Q: A proline sits in a loop of the target, a bacterial cytoplasmic protein, with charged side chains scattered around it. The target's sequence is: MDKVAIFAFRGDPTCFVHVLLNSIDMKEKGIDVRVILEGEAVRLIKEMRESDNKLFGKAFDMGLFDSVCKGCSAKFGVLEYNLGSGIPVNGDMSGHPPMEPYIRQGYSIITL

The starting design, a three-helix minibinder, is: NRALRMYARKAREIMVKAKSKKQRLRAYRRIKRLAKKLFKYLRRQEDSDSDRDAIRRGRDVLRNMERLANR

Predicted starting complex, target first:
Amino acid sequence: MDKVAIFAFRGDPTCFVHVLLNSIDMKEKGIDVRVILEGEAVRLIKEMRESDNKLFGKAFDMGLFDSVCKGCSAKFGVLEYNLGSGIPVNGDMSGHPPMEPYIRQGYSIITL
Amino acid sequence: NRALRMYARKAREIMVKAKSKKQRLRAYRRIKRLAKKLFKYLRRQEDSDSDRDAIRRGRDVLRNMERLANR
């Protein structure tokens, strides 16, 4: 099975829609796809939910979000929001989610 | 894993309604009961990588809800 881990760094919703579209498409086509929210993208959980973005809701309901960065969530003032979001907050690598376990498990890494 | 997805959605729904520390602690206790049921169910399934990953992710969500309730 093809394995893809998408690390989303950019906080621009226009860029992030492509993360949502591709992760949903890949999942529907049988790819083991995981999305990790990093950098400025950690703010998008709140932004997408407050605007009732249906594409974000679909991706969440499909279980596509593997984690969101703890350190970046704190930096951008959204840690409390993200702790209650239903998406795991991960800071295992000096406050940030590591890429290494995905590489060892055979995931192709994509950064956006 | 459908069971994890339902739990994560329900946990978020419960916590988003909590506006005070007291309400967050009550929400956390309710979420913890749901998580225990999920983990018992998943442990009784065939031991698969998907079920082990689901338990890990469910524990992470529960730990995050605990942190929020104690803030």

How do they meet?

A: The binder's third helix lies across that proline, target Pro88, and reaches target Leu83 and Glu80, while its first helix touches target Arg49 and Asp61. All structures and outcomes here are model predictions, untested by experiment.

Q: What does the binder swap R67E do?

A: Arg67, in the third helix, rests on target Leu83, close to the positive charge of target Lys70. The variant is expected to be a much stronger binder and becomes the running best. Glu67 keeps the leucine contact and forms a salt bridge with the lysine, so the gain probably comes from ending a repulsion, perhaps helped by the new attraction.

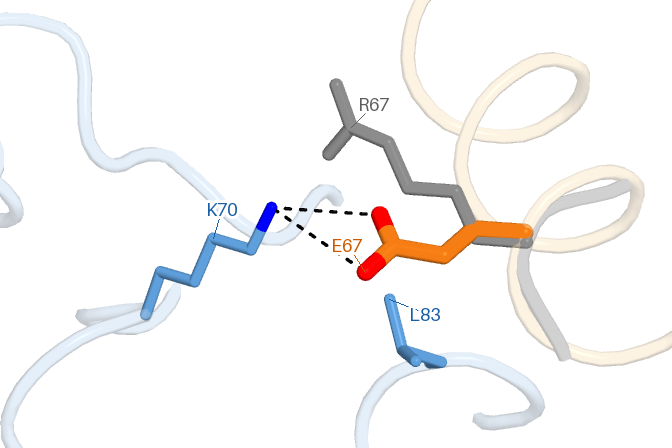
R67E beside target Lys70 and Leu83, with the old side chain gray, the new one orange and target residues blue. The close-ups each come from a single predicted structure, whose polar contacts are dashed; the discussion ignores those that don't recur across predictions.

Q: And D53E/N64F/L68Y?

A: Along the third helix, Asp53 pairs with target Arg34, Asn64 touches target Leu83 and hydrogen-bonds to the backbone of target Val89, and Leu68 lies against target Glu80 and Leu83. By the score, this variant is far inferior. No reliable pose emerges, so it is only a guess that two aromatic rings crowd this surface.

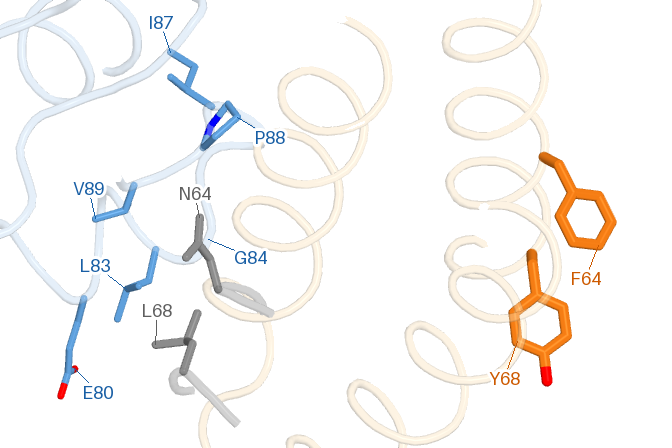
N64F/L68Y overlaid on the earlier pose, near target Glu80, Leu83 and Val89.

Q: How about R57T/D60R?

A: Binder Arg57 pairs with target Asp66 but sits near target Arg34, and binder Asp60 leans on target Pro88. The variant is superior by the score, and both swaps carry forward. Thr57 just grazes the proline, while Arg60 lies along target Pro88 and Asn90 and bridges to target Asp92. The longer reach may help, though neither swap is isolated.

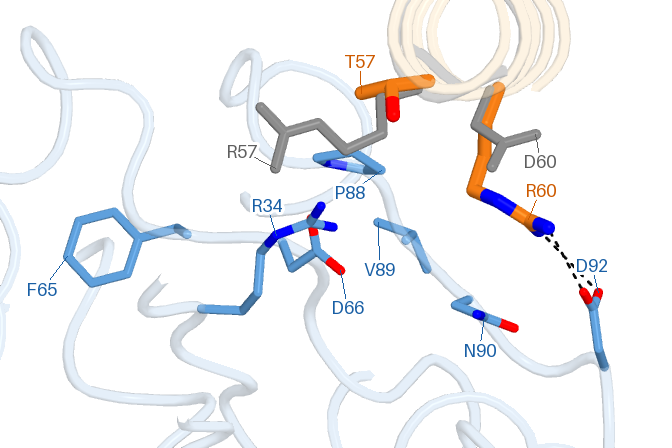
R57T/D60R among target Arg34, Asp66, Pro88, Asn90 and Asp92.

Q: What comes of R12W/T57R?

A: Arg12, in the first helix, touches target Ser85 and the like-charged target Arg49; Thr57 skims target Pro88. The score is about level, so the running best stands. Trp12 touches the same pair without the charge, and Arg57 regains both its bridge to target Asp66 and its closeness to target Arg34. The effects may be small or may cancel.

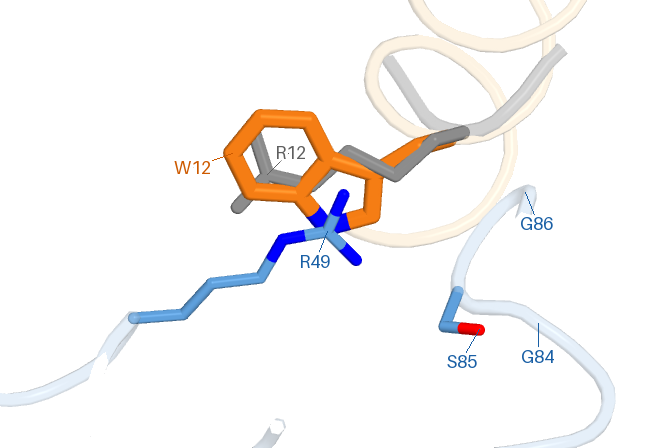
R12W beside target Arg49 and Ser85.

Q: And R12S/T57Y/N64W?

A: Arg12 and Thr57 sit as before, and Asn64 holds the backbone of target Val89. A much weaker binder is expected, with no dependable pose to inspect. Both variants with an aromatic residue at binder position 64 fare badly, hinting at limited room, but both carry other swaps.

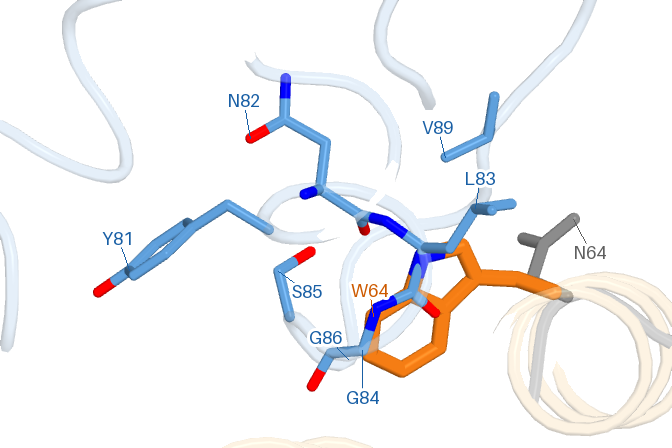
N64W overlaid on the earlier pose, near target Leu83, Gly86 and Val89.

Q: What about R12W/S50D/D51I?

A: Arg12 meets target Arg49 and Ser85, while Ser50 and Asp51, early in the third helix, have no lasting target contact. This variant is superior by the score and becomes the running best. Trp12 keeps both partners, and Asp50 and Ile51 stay off the target. Elsewhere, binder Arg24 bridges to target Glu80 and Thr57 settles on target Pro88. Tryptophan can stack well against arginine, but its earlier appearance brings no gain, so the other swaps may contribute.

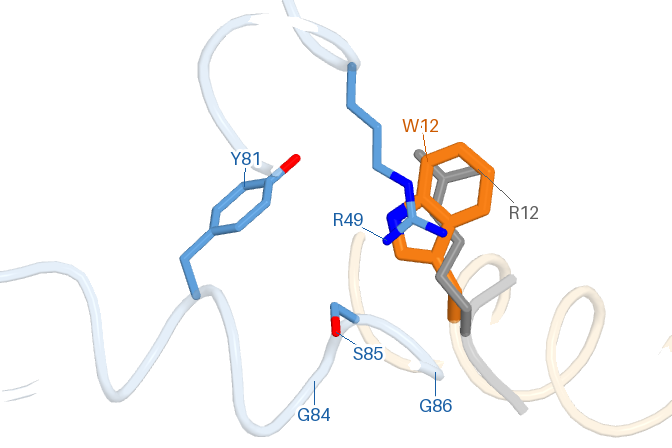
R12W with target Arg49, Tyr81 and Ser85.

Q: How does E46P/R60Q/L68N fare?

A: Glu46, in a binder loop, has no regular partner. Arg60 bridges to target Asp92, and Leu68 covers target Glu80 and Leu83. The variant is expected to be a weaker binder. Gln60 loses target Asn90 and Asp92 but bonds to the backbone of target Val89, as Asn68 does to that of target Glu80. These hydrogen bonds may not repay the lost contacts, or the proline may strain the loop.

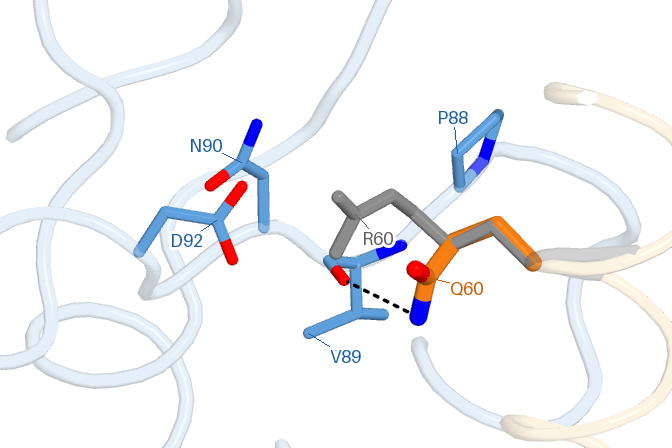
R60Q near target Pro88, Val89, Asn90 and Asp92.

Q: And R9H/M65W/L68M?

A: In the running best, first-helix Arg9 pairs with target Asp61, third-helix Met65 lies on target Gly84, and Leu68 is as before. The result is far inferior by the score. His9 trades the bridge for contact with target Phe60, Trp65 bonds to the glycine's backbone, and Met68 keeps only target Leu83. Binder Arg71 also loses its bridge to target Glu80. Lost charge pairs and added bulk are both plausible causes.

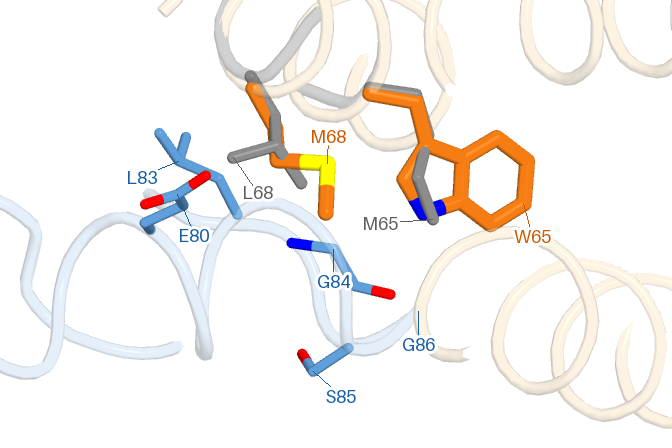
M65W/L68M against target Glu80, Leu83 and Gly84.

Q: What does V16K/T57R do?

A: Val16, in the first helix, makes no consistent contact, and Thr57 rests on target Pro88. Predicted binding is about unchanged. Lys16 finds no partner. Arg57 bridges to target Asp66 and bonds to the backbone of target Gly63, but like charges draw close and binder Arg24 loses its bridge, which may offset the gains.

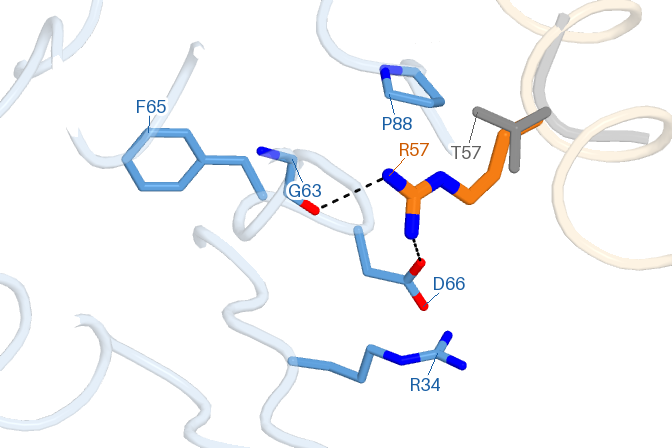
T57R among target Arg34, Gly63, Asp66 and Pro88.

Q: And L68K alone?

A: Leu68 sits against target Glu80 and Leu83. The variant roughly ties with the running best and is not kept. Lys68 touches target Leu83 and Gly84 and bonds to the backbone of target Glu80, though the binder's Arg24 bridge goes. Lysine's long hydrocarbon stem probably stands in for leucine.

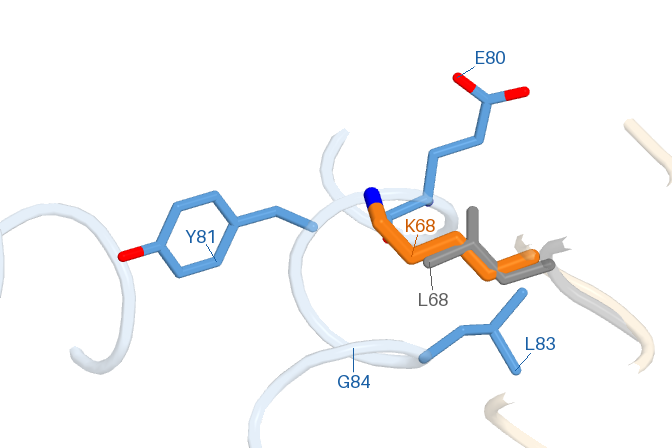
L68K beside target Glu80, Leu83 and Gly84.

Q: What about R9P/R60K?

A: These arginines pair with target Asp61 and Asp92, respectively. The variant is expected to be a much weaker binder. Pro9 has no stable contact, Lys60 keeps only target Pro88, and the pose shifts, parting binder Trp12 from target Arg49. Proline cannot donate a backbone hydrogen bond, so it may distort the first helix on top of the loss of both bridges.

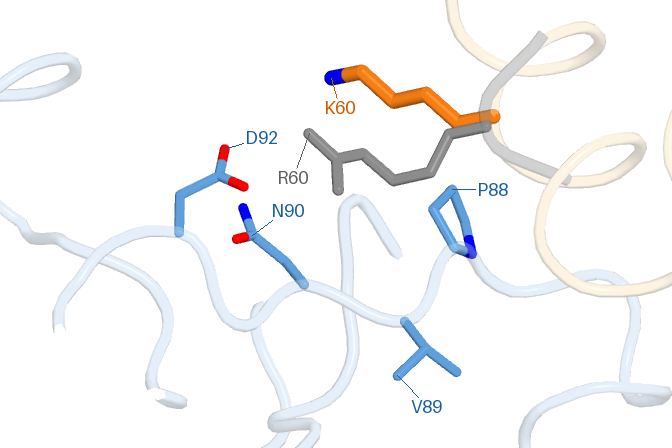
R60K near target Pro88, Asn90 and Asp92.

Q: How does R5S compare?

A: Arg5, in the first helix, bonds to the backbone of target Asp61 and touches target Met62 and Gly63. The score hardly moves. Ser5 keeps the hydrogen bond, and binder Ala8 now meets target Gly86, suggesting that the long side chain is dispensable.

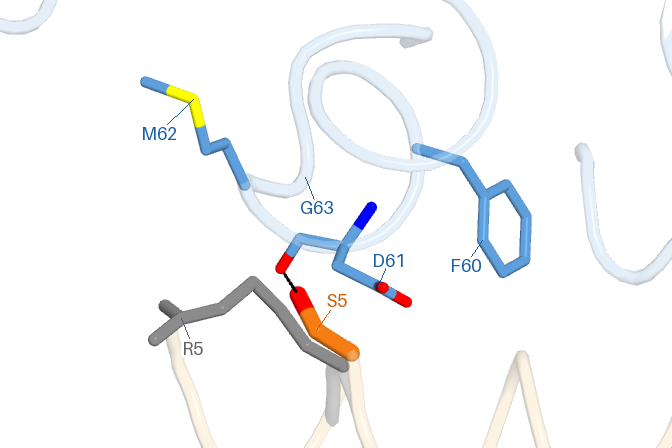
R5S beside target Asp61, Met62 and Gly63.

Q: And R60M?

A: Arg60 stretches over target Pro88 and Asn90 to target Asp92. The variant is expected to bind about equally well. Met60 covers the proline and asparagine without a salt bridge, which suggests that this coverage matters more than charge. Glutamine and lysine, in their losing combinations, both miss the asparagine.

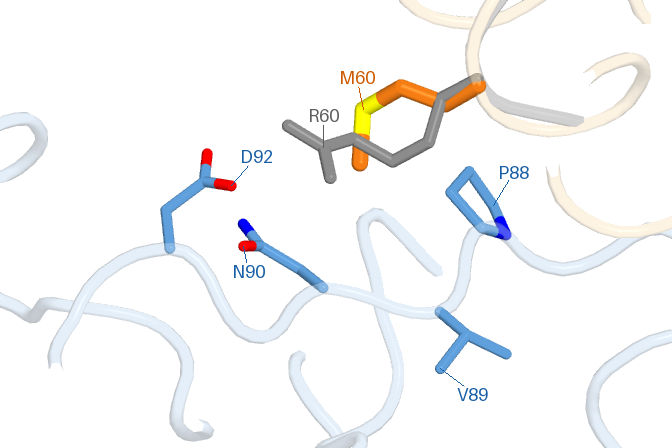
R60M with target Pro88, Asn90 and Asp92.

Q: What happens with R9K/L68I?

A: Arg9 pairs with target Asp61, and Leu68 contacts target Glu80 and Leu83. By the score, the variant is far inferior. Yet both new residues keep those partners, and Lys9 adds target Phe60. The binder's Arg24 bridge disappears, but that also happens in neutral variants, so the contacts do not explain the drop.

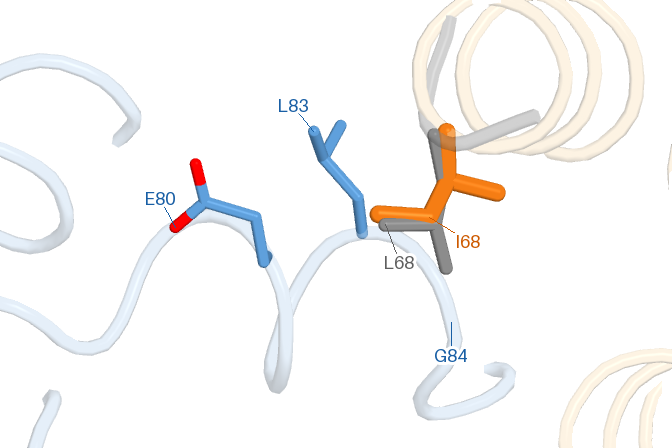
L68I against target Glu80, Leu83 and Gly84.

Q: And E66R?

A: Binder Glu66, in the third helix, has no persistent target contact. The score stays much the same. Arg66 has none either, which is probably why reversing the charge matters so little.

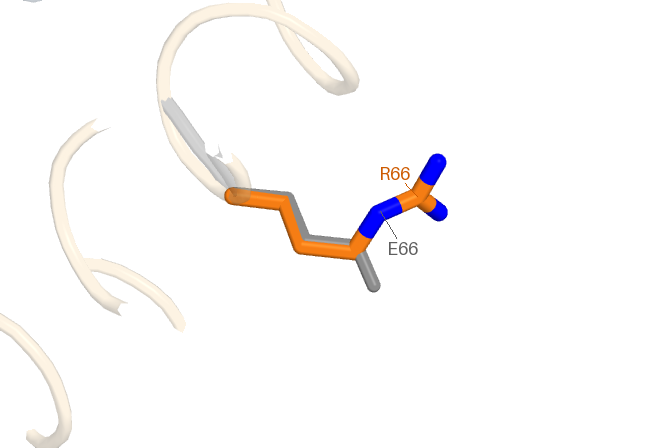
E66R, with no target residue near enough to draw.

Q: What about R5M/L68E?

A: Arg5 holds the backbone of target Asp61, and Leu68 lies on target Glu80 and Leu83. A much weaker binder is expected. The pose is different, with Met5 on target Phe60 and Glu68 off the target. Repulsion from target Glu80 is a plausible cause, as is losing the hydrogen bond at binder position 5.

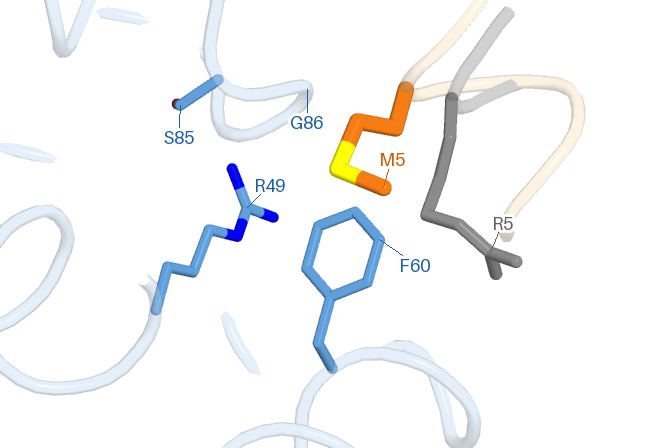
R5M near target Arg49 and Phe60, with the old binder overlaid on the new pose.

Q: How does W12Y/M65W do?

A: Trp12 touches target Arg49 and Ser85, and Met65 covers target Gly84. The variant comes out far inferior by the score. Tyr12 keeps both partners and bonds to target Tyr81, while Trp65 bonds to the backbone of target Leu83 and Gly84. Added contacts do not account for a loss, but Trp65 features in two large drops, making its bulk a suspect.

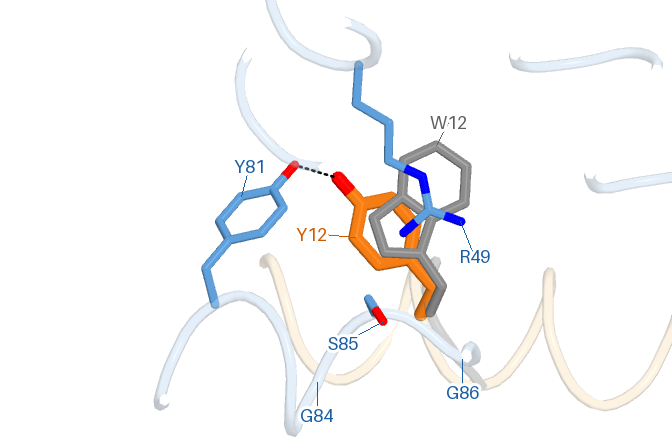
W12Y beside target Arg49, Tyr81 and Ser85.

Q: And V61Y?

A: Val61, midway along the third helix, nestles against target Gly86 and Pro88. This variant is expected to be a much weaker binder. Tyr61 bonds to the glycine's backbone and touches target Ile87, but neither it nor binder Thr57 now rests on the proline. The ring seems too large for this close approach.

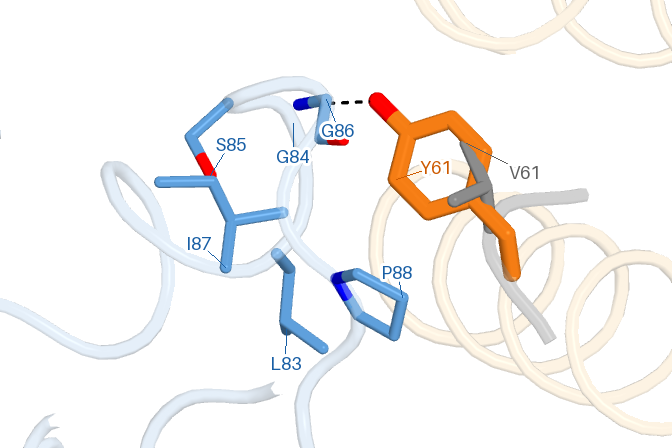
V61Y against target Gly86, Ile87 and Pro88.

Q: What does N64D/E67S give?

A: Both old residues touch target Leu83; Asn64 also bonds to the backbone of target Val89, and Glu67 pairs with target Lys70. The score is essentially unchanged. Asp64 keeps the asparagine's contacts, while Ser67 loses the salt bridge. Binder Arg24 loses its bridge too, and Arg60 slips off target Asn90. Unless the swaps offset each other, the benefit of R67E probably lies mostly in removing arginine.

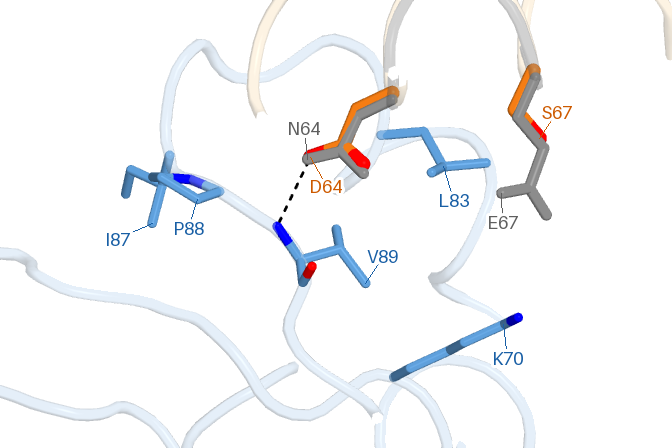
N64D/E67S near target Lys70, Leu83 and Val89.

Q: Which design is best overall?

A: The one carrying R12W/S50D/D51I/R57T/D60R/R67E. It is expected to be a much stronger binder than the start, and its interface is predicted with confidence. Its sequence is: NRALRMYARKAWEIMVKAKSKKQRLRAYRRIKRLAKKLFKYLRRQEDSDDIRDAIRTGRRVLRNMEELANR

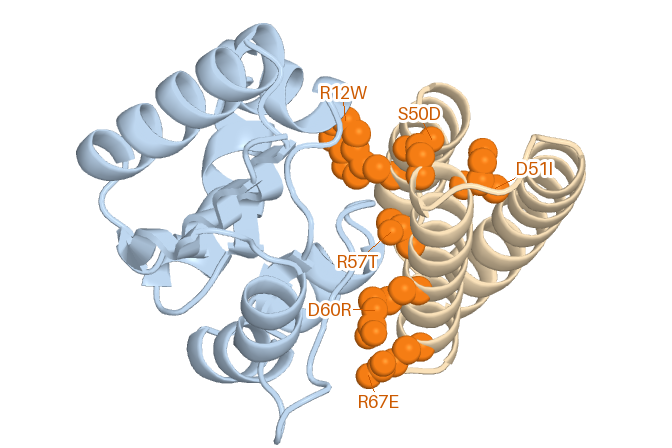
The final complex, with the target pale blue, the binder pale orange and side chains that differ from the start as orange spheres.

Q: So what does this target want from a binder?

A: The predictions favor a third helix fitted closely against the target from Glu80 to Asp92. On the binder, that means a compact Val61 against target Gly86 and Pro88, a small hydrogen-bonding asparagine or aspartate at 64, and methionine retained at 65. Position 60 suits arginine or methionine lying across the proline, and 68 suits leucine or lysine. The clearest single gain comes from replacing Arg67 with glutamate beside target Lys70.

On the first helix, they favor a residue at 5 that bonds to the backbone of target Asp61, Arg9 paired with that same aspartate, and Trp12 against target Arg49, though the last two are only judged in combinations. Binder positions 16, 57 and 66 appear more forgiving.

They disfavor tyrosine at binder position 61 and, less certainly because the swaps come in groups, aromatic rings at 64 and 65, proline in the first helix and glutamate at 68. Extra hydrogen bonds are no assurance of stronger predicted binding when a bulky side chain supplies them.